# An antibody Fv against a Myxococcota glutaredoxin, residue by residue

An arginine on a loop of this Myxococcota glutaredoxin sits among five antibody side chains: two acids, two tryptophans and an asparagine. Around it, the binding site spreads over neighboring loops and helices. All structures and outcomes here come from computational prediction, and none is measured.

Target sequence: MSAKVEVYKTPYCGFCVRAVSLLRSKGVPFDEIDVSQDDATRHWLVETTGQRTVPQIFINGKPVGGFTELNALDRSGRLDGLLAEPEAL

Starting antibody Fv: VH: EVQLVESGGGLVQPGGSLRLSCAASGFTSSSYEMNWVRQAPGKGLEWVSWILAESGVPYYADSVKGRFTISRDNAKNSLSLQMNSLRDEDTAVYYCARWDDDDGFLAMDVWGQGTTVTVSS VL: DIQMTQSPSSVSASVGDRVTITCRASQGISDYLAWYQQKPGKAPKFLIYAASKLASGVPSRFSGSGSGTDFTLTISSLQPEDFATYYCLQYHDSSDTFGGGTKVEIK

In silico complex, binder last:
Amino acid sequence: MSAKVEVYKTPYCGFCVRAVSLLRSKGVPFDEIDVSQDDATRHWLVETTGQRTVPQIFINGKPVGGFTELNALDRSGRLDGLLAEPEAL
Amino acid sequence: EVQLVESGGGLVQPGGSLRLSCAASGFTSSSYEMNWVRQAPGKGLEWVSWILAESGVPYYADSVKGRFTISRDNAKNSLSLQMNSLRDEDTAVYYCARWDDDDGFLAMDVWGQGTTVTVSS
Amino acid sequence: DIQMTQSPSSVSASVGDRVTITCRASQGISDYLAWYQQKPGKAPKFLIYAASKLASGVPSRFSGSGSGTDFTLTISSLQPEDFATYYCLQYHDSSDTFGGGTKVEIK
């Protein structure tokens, strides 16, 4: 029983690789969504997050931000708790 | 070798139009977000527009919205900027630039040499 | 749009000097800040991204710091080739914004 985690990314972007690596180290399932050939999703990301950059991480449908924000959650000890909470319904 | 070359600058009267082109070589431009940045004589850099990869959604600075249109021609590996209703304050060197996020770079890493647009009566 | 206030507008310095340039954002931009170097008649050259990370091939005398609203570029020991104008760029939102520039001059 764990959070729904989505990583919007392009192939081989350095911060995308770091975000995926961090999430893999937690042992939780997550979806990698490649937006490099998907203008509609890329546009939706910009409108939803207000940011032009990848990666963009969502935990239980809520934007966390990019790798910088994900890593800060981990360093503060908050990420494990977020990943353990299932999507509310 | 990665390179960007702008062209299409020139002298134009206020209210006129110009179309700038940016030819890319050494990489597939449709795989990258592309930008236009301008610099008025003696002034700083001003971002003008960027476009998503593929033939994606454009974004514009407020100063040019409704007057400028960024587009790409993937068959020609090129970027364009259609400039309409030109004003004196649009006088600048116009650069095209590639946005690259490979290897953790999140920046305009490749720039052209620029093309000069002069708007005067 | 997020406004970037860059200071000073110019600085006179000698080879070997430590030079510090600042940018302030009108609102929080996390670490989504880049620095560019421009010499007269040339296109800008990419120096720093993510506030503090050096681009490939940039000398280690360049460093960046800051997050949120206040950022600095430091040249620890100015070299002859470092006389140029420096610009910060915020890329936090979908509308990028450059600072006004800082000209680093001899003497």

HC and LC mark the antibody's heavy and light chains, each numbered sequentially. The arginine is target Arg52, which forms salt bridges with HC Glu33 and LC Asp96, hydrogen bonds to HC Asn35, and lies against HC Trp50 and HC Trp99. Each mutant is made from, and compared with, the best design so far, called the working design.

## The heavy-chain loops

With isoleucine in place of HC Asp101, in CDR-H3, the mutant ranks higher and becomes the working design. The aspartate's backbone hydrogen bond with target Gly14 gives way to one with target Thr10. Elsewhere, HC Ser55 gains a backbone bond to target Asp39, and LC Ala50 meets target Phe15. Trading a charge for a branched hydrocarbon may help the whole interface settle differently.

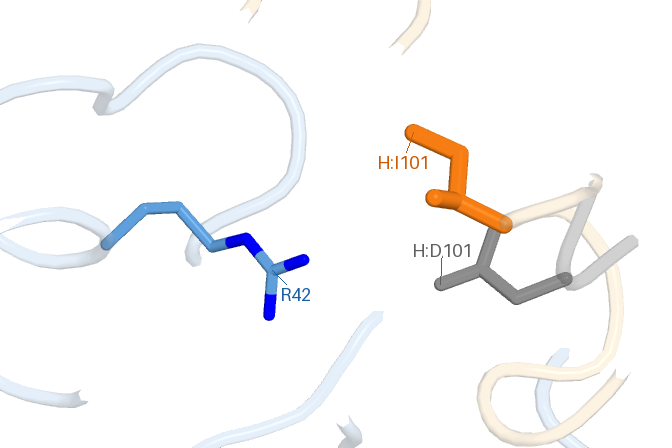
Isoleucine (orange) in place of HC Asp101 (gray) near target Arg42 (blue), with the old binder laid onto the new pose. These views use one predicted model apiece and draw its polar contacts as dashes; only those that persist from model to model count as bonds in the text.

Phenylalanine in place of HC Tyr59, in CDR-H2, leaves the ranking about the same and is not kept. Removing the hydroxyl costs a hydrogen bond to target His43, while the ring still rests on target Val46. That bond appears to contribute little.

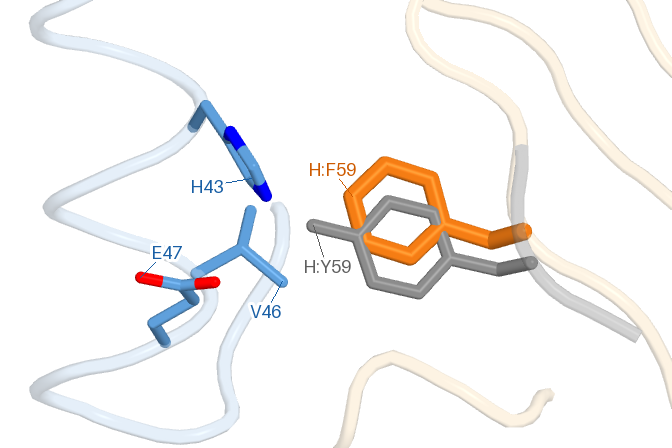
Phenylalanine in place of HC Tyr59, with target His43, Val46 and Glu47.

Glutamate in place of HC Trp50, also in CDR-H2, is computed to be strongly unfavorable. In the working design, the tryptophan covers target Val46 and Arg52, whereas the mutant cannot be placed reliably on the target. An acid might seem a natural partner for arginine, but this arginine already has two, and glutamate lacks the ring's broad surface.

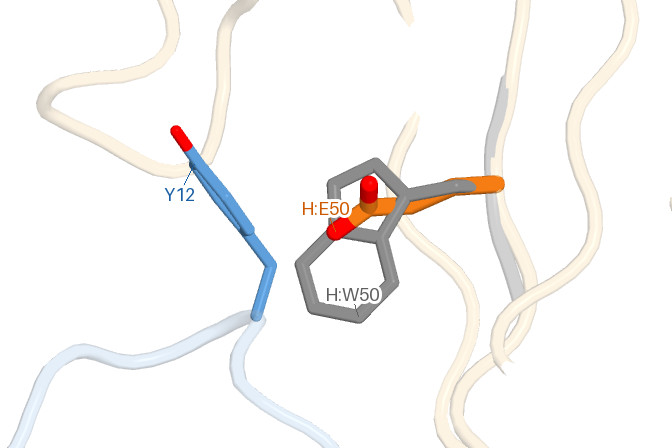
Glutamate in place of HC Trp50, with target Tyr12 and the old binder overlaid on the new pose.

## CDR-L1 and the helix at target Glu69

Putting threonine in place of LC Tyr32 lowers the rank. The tyrosine both leans on target Glu69 and hydrogen bonds to it, but threonine makes no lasting contact, probably because it is too short. The backbone bond from LC His92 to target Gln51 also disappears.

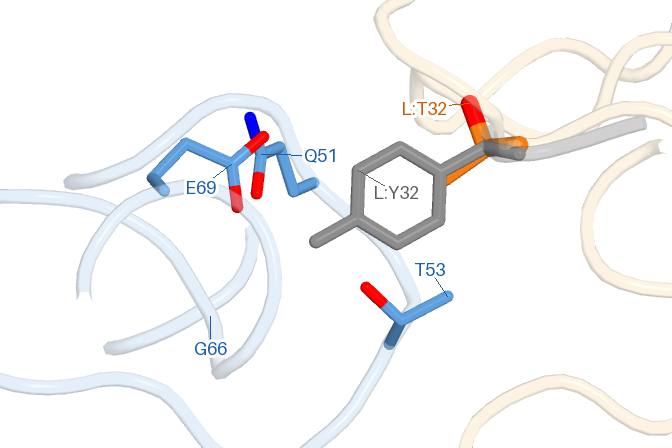
Threonine in place of LC Tyr32, with target Gln51, Thr53, Gly66 and Glu69.

## CDR-H2, CDR-H3 and the surfaces they face

The mutant with isoleucine in place of HC Asp102, in CDR-H3, ranks far lower. The aspartate shares a backbone-to-backbone hydrogen bond with target Cys13, and its replacement leaves no trustworthy model of the complex. A branched hydrophobic residue may disturb the loop's shape here, though the contacts cannot establish that.

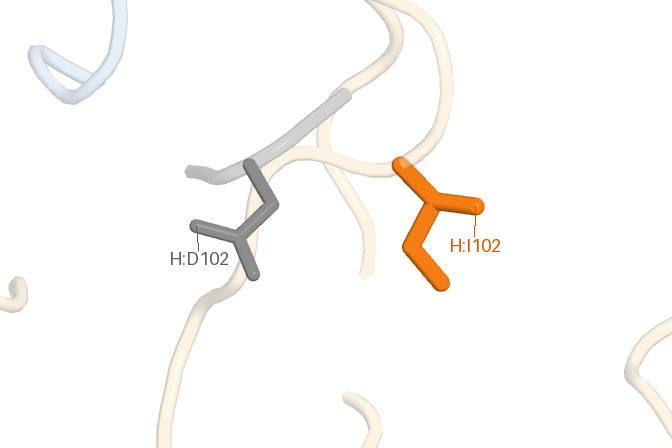
Isoleucine in place of HC Asp102, with the old binder overlaid on the new pose and no target residue close enough to draw.

Leucine in place of HC Gly56, in CDR-H2, makes little difference, so glycine stays. Both residues only graze target Asp39, suggesting that the extra bulk has room but nothing to grip. HC Glu54 gains a backbone bond to that aspartate, while HC Asp102 loses its bond with target Cys13.

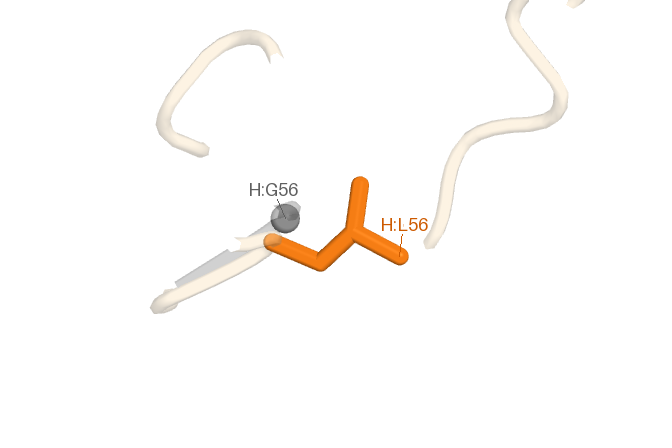
Leucine in place of HC Gly56, with no target residue near enough to show.

Next door, asparagine in place of HC Ser55 is computed to be neutral and is not adopted. Serine nestles against target Asp39 and bonds to it through both backbone and side chain. Asparagine retains only the backbone bond, but HC Gly56 gains one to the same aspartate, which may compensate.

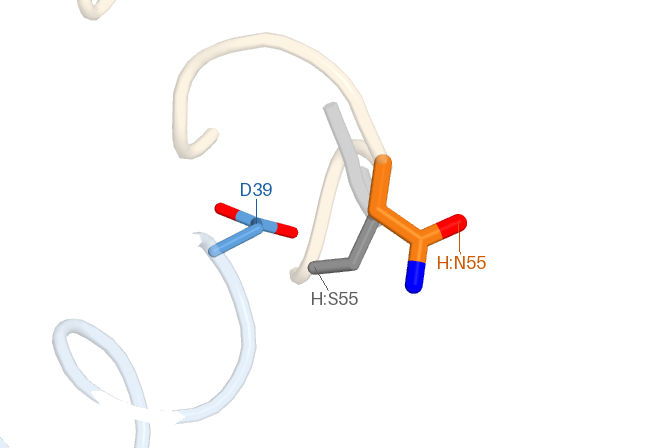
Asparagine in place of HC Ser55, beside target Asp39.

With leucine in place of HC Trp50, the design ranks far lower. The ring that lies against target Val46 and Arg52 is gone, and the antibody's position becomes uncertain. Hydrophobicity alone seems insufficient, perhaps because leucine cannot offer the flat aromatic face that suits an arginine's charged group.

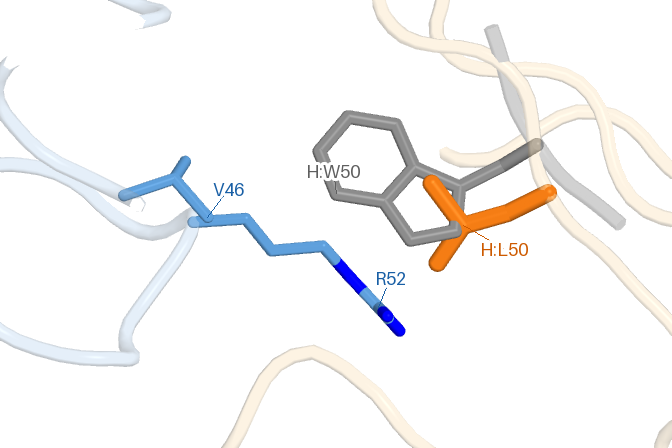
Leucine in place of HC Trp50, with target Val46 and Arg52.

Threonine in place of HC Asp103, in CDR-H3, ranks level with the working design, which stays as it is. The aspartate skims target Tyr12, Cys13, Gly14 and Phe15, and threonine brushes the first three. Such light contact probably explains why the charge is dispensable.

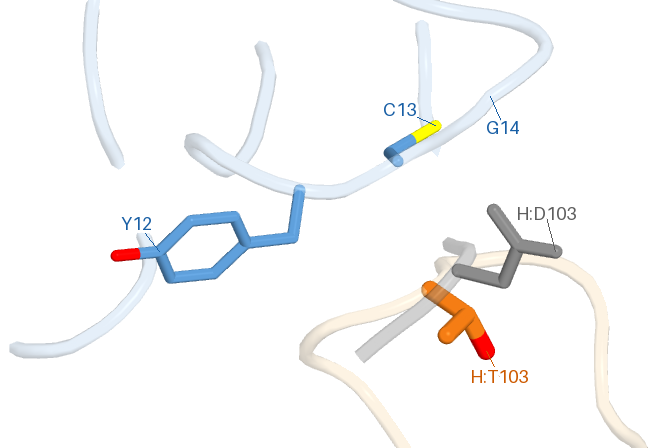
Threonine in place of HC Asp103, with target Tyr12, Cys13 and Gly14.

Lysine in place of HC Leu52, in CDR-H2, is computed to be highly unfavorable. Leucine fits against Arg42 and His43 on a target helix, but the lysine mutant yields no dependable pose. Plausibly, a snug nonpolar contact is a poor home for a charge, especially a positive one beside arginine.

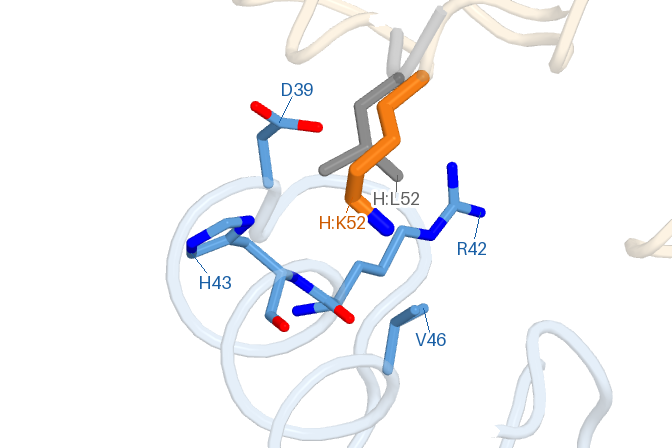
Lysine in place of HC Leu52, with target Asp39, Arg42, His43 and Val46.

Asparagine in place of HC Trp50 ranks far below the working design. A small polar amide is unlikely to span target Val46 and Arg52 as tryptophan does, and the predicted arrangement is unreliable. Acidic, aliphatic and neutral polar replacements all fare badly, which points to a need for the large ring.

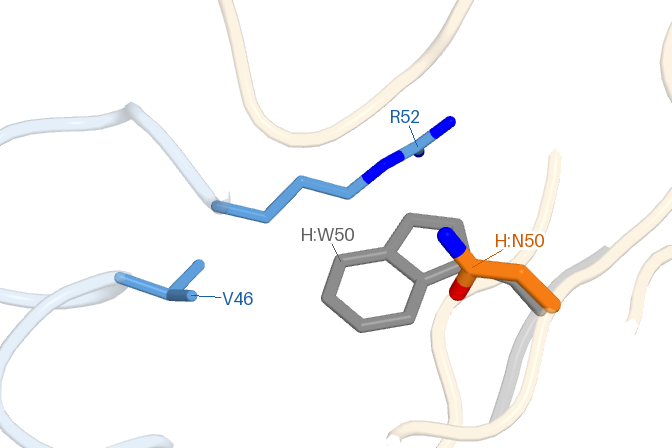
Asparagine in place of HC Trp50, with target Val46 and Arg52.

The ranking holds steady with threonine in place of HC Ser55, and serine is retained. Threonine reproduces both hydrogen bonds and the close fit with target Asp39. It offers the same hydroxyl chemistry, and its extra methyl group seems to be of no consequence.

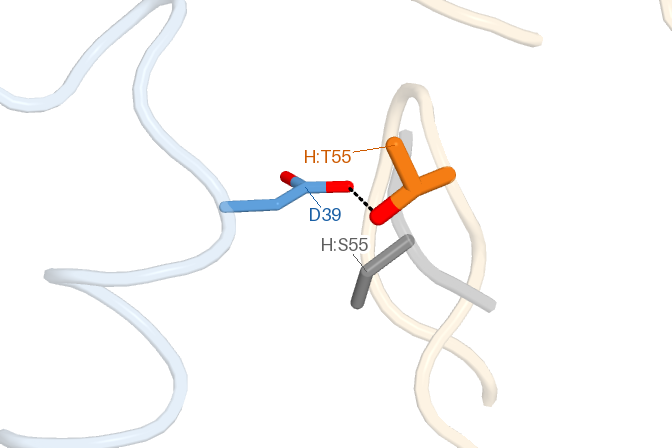
Threonine in place of HC Ser55, beside target Asp39.

Proline in place of HC Asp103 comes out about even and is not carried forward. Its ring rests on target Tyr12, which the aspartate hardly reaches, but HC Asp102 loses its backbone bond with target Cys13. The two effects may cancel, or both may be small.

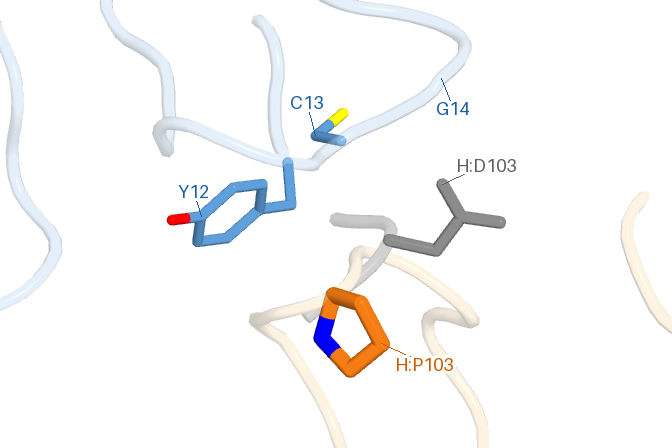
Proline in place of HC Asp103, with target Tyr12, Cys13 and Gly14.

Aspartate in place of HC Leu52 sends the rank sharply lower. Where leucine sits against target Arg42 and His43, the mutant has no well-defined binding position. Since a negative charge fares poorly just as a positive one does, repulsion from arginine cannot be the whole explanation at this position.

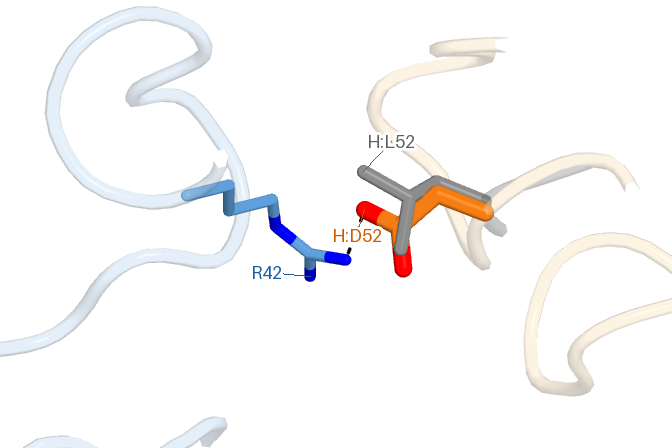
Aspartate in place of HC Leu52, with target Arg42 and the old binder overlaid on the new pose.

## The loop at target Gly50 and the adjoining helix

Serine in place of LC Asp93, in CDR-L3, is computed to be favorable and joins the working design. Each residue makes only glancing contact with target Gly50, so the contacts do not explain the gain.

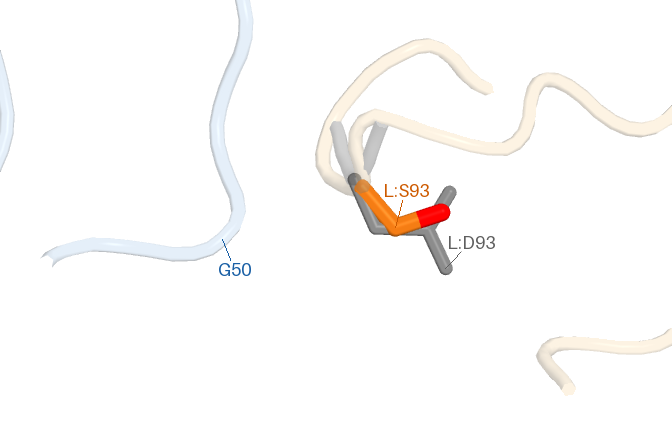
Serine in place of LC Asp93, near target Gly50.

One position along, leucine in place of LC Ser94 ranks lower. Serine has a backbone-to-backbone hydrogen bond with target Gly50. Leucine loses it, although it presses against target Val46, Gly50, Gln51 and Arg52, and HC Tyr59 gains a bond to target Glu47. The added contacts apparently fail to make up for the lost backbone pairing.

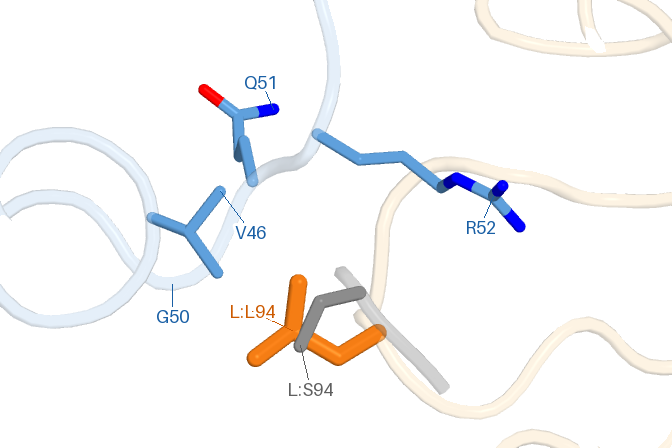
Leucine in place of LC Ser94, with target Val46, Gly50, Gln51 and Arg52.

With glutamate in place of HC Leu52, the mutant ranks much lower. Leucine now lies against target His43, and glutamate keeps that contact and adds a hydrogen bond. However, HC Glu33 loses its salt bridge with target Arg42, and HC Ser55 loses a hydrogen bond to target Asp39. A charge here may upset the surrounding polar network, which would also fit the lysine and aspartate results.

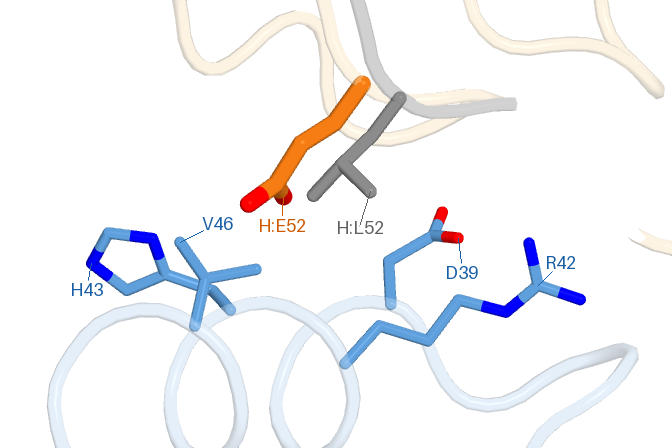
Glutamate in place of HC Leu52, with target Asp39, Arg42, His43 and Val46.

Tryptophan in place of LC Ser94 ranks higher and is kept. It preserves serine's backbone bond with target Gly50 while also lying against that glycine and target Val46. The comparison with leucine suggests that extra surface helps here when the backbone pairing survives.

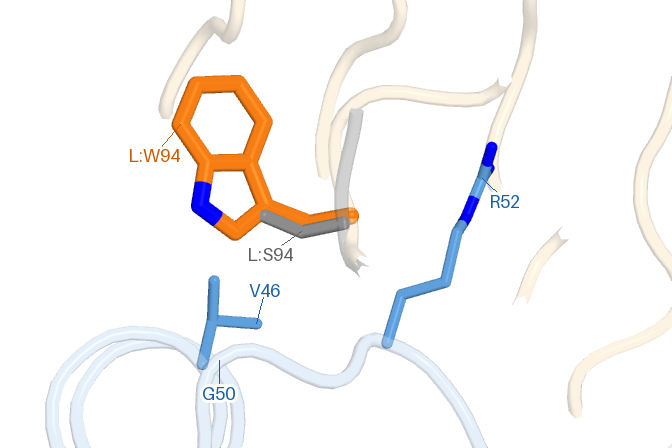
Tryptophan in place of LC Ser94, with target Val46, Gly50 and Arg52.

## The whole interface

The best design carries isoleucine in place of HC Asp101, serine in place of LC Asp93 and tryptophan in place of LC Ser94. It ranks far higher than the start, and its interface is predicted with confidence.

Final antibody Fv: VH: EVQLVESGGGLVQPGGSLRLSCAASGFTSSSYEMNWVRQAPGKGLEWVSWILAESGVPYYADSVKGRFTISRDNAKNSLSLQMNSLRDEDTAVYYCARWDIDDGFLAMDVWGQGTTVTVSS VL: DIQMTQSPSSVSASVGDRVTITCRASQGISDYLAWYQQKPGKAPKFLIYAASKLASGVPSRFSGSGSGTDFTLTISSLQPEDFATYYCLQYHSWSDTFGGGTKVEIK

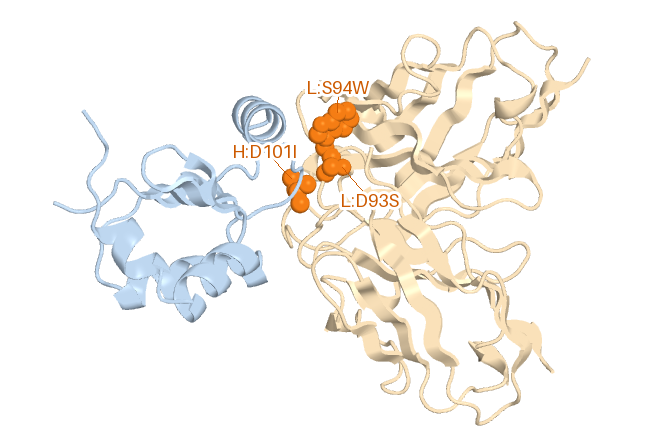
The final complex, with the target pale blue, the binder pale orange and side chains that differ from the start as orange spheres.

The predictions favor a binder that surrounds target Arg52 with acids and aromatic rings. HC Glu33 and LC Asp96 supply the salt bridges, and HC Trp50 outranks every smaller replacement tried. Against target His43, they favor the nonpolar HC Leu52 over either charge, although other uncharged residues are untested. Target Glu69 appears to want a long hydrogen bond donor such as LC Tyr32.

In CDR-H3, the preferred pair is hydrophobic HC Ile101, which contacts target Arg42 in the final model, and polar HC Asp102. In CDR-L3, it is small, neutral LC Ser93 and aromatic LC Trp94. HC positions 55, 56, 59 and 103 tolerate the replacements tried without benefiting.

The changes to avoid, by these predictions, are shrinking HC Trp50 or LC Tyr32, putting a charge at HC position 52 or isoleucine at HC position 102, and adding bulk at LC position 94 at the expense of its backbone bond with target Gly50.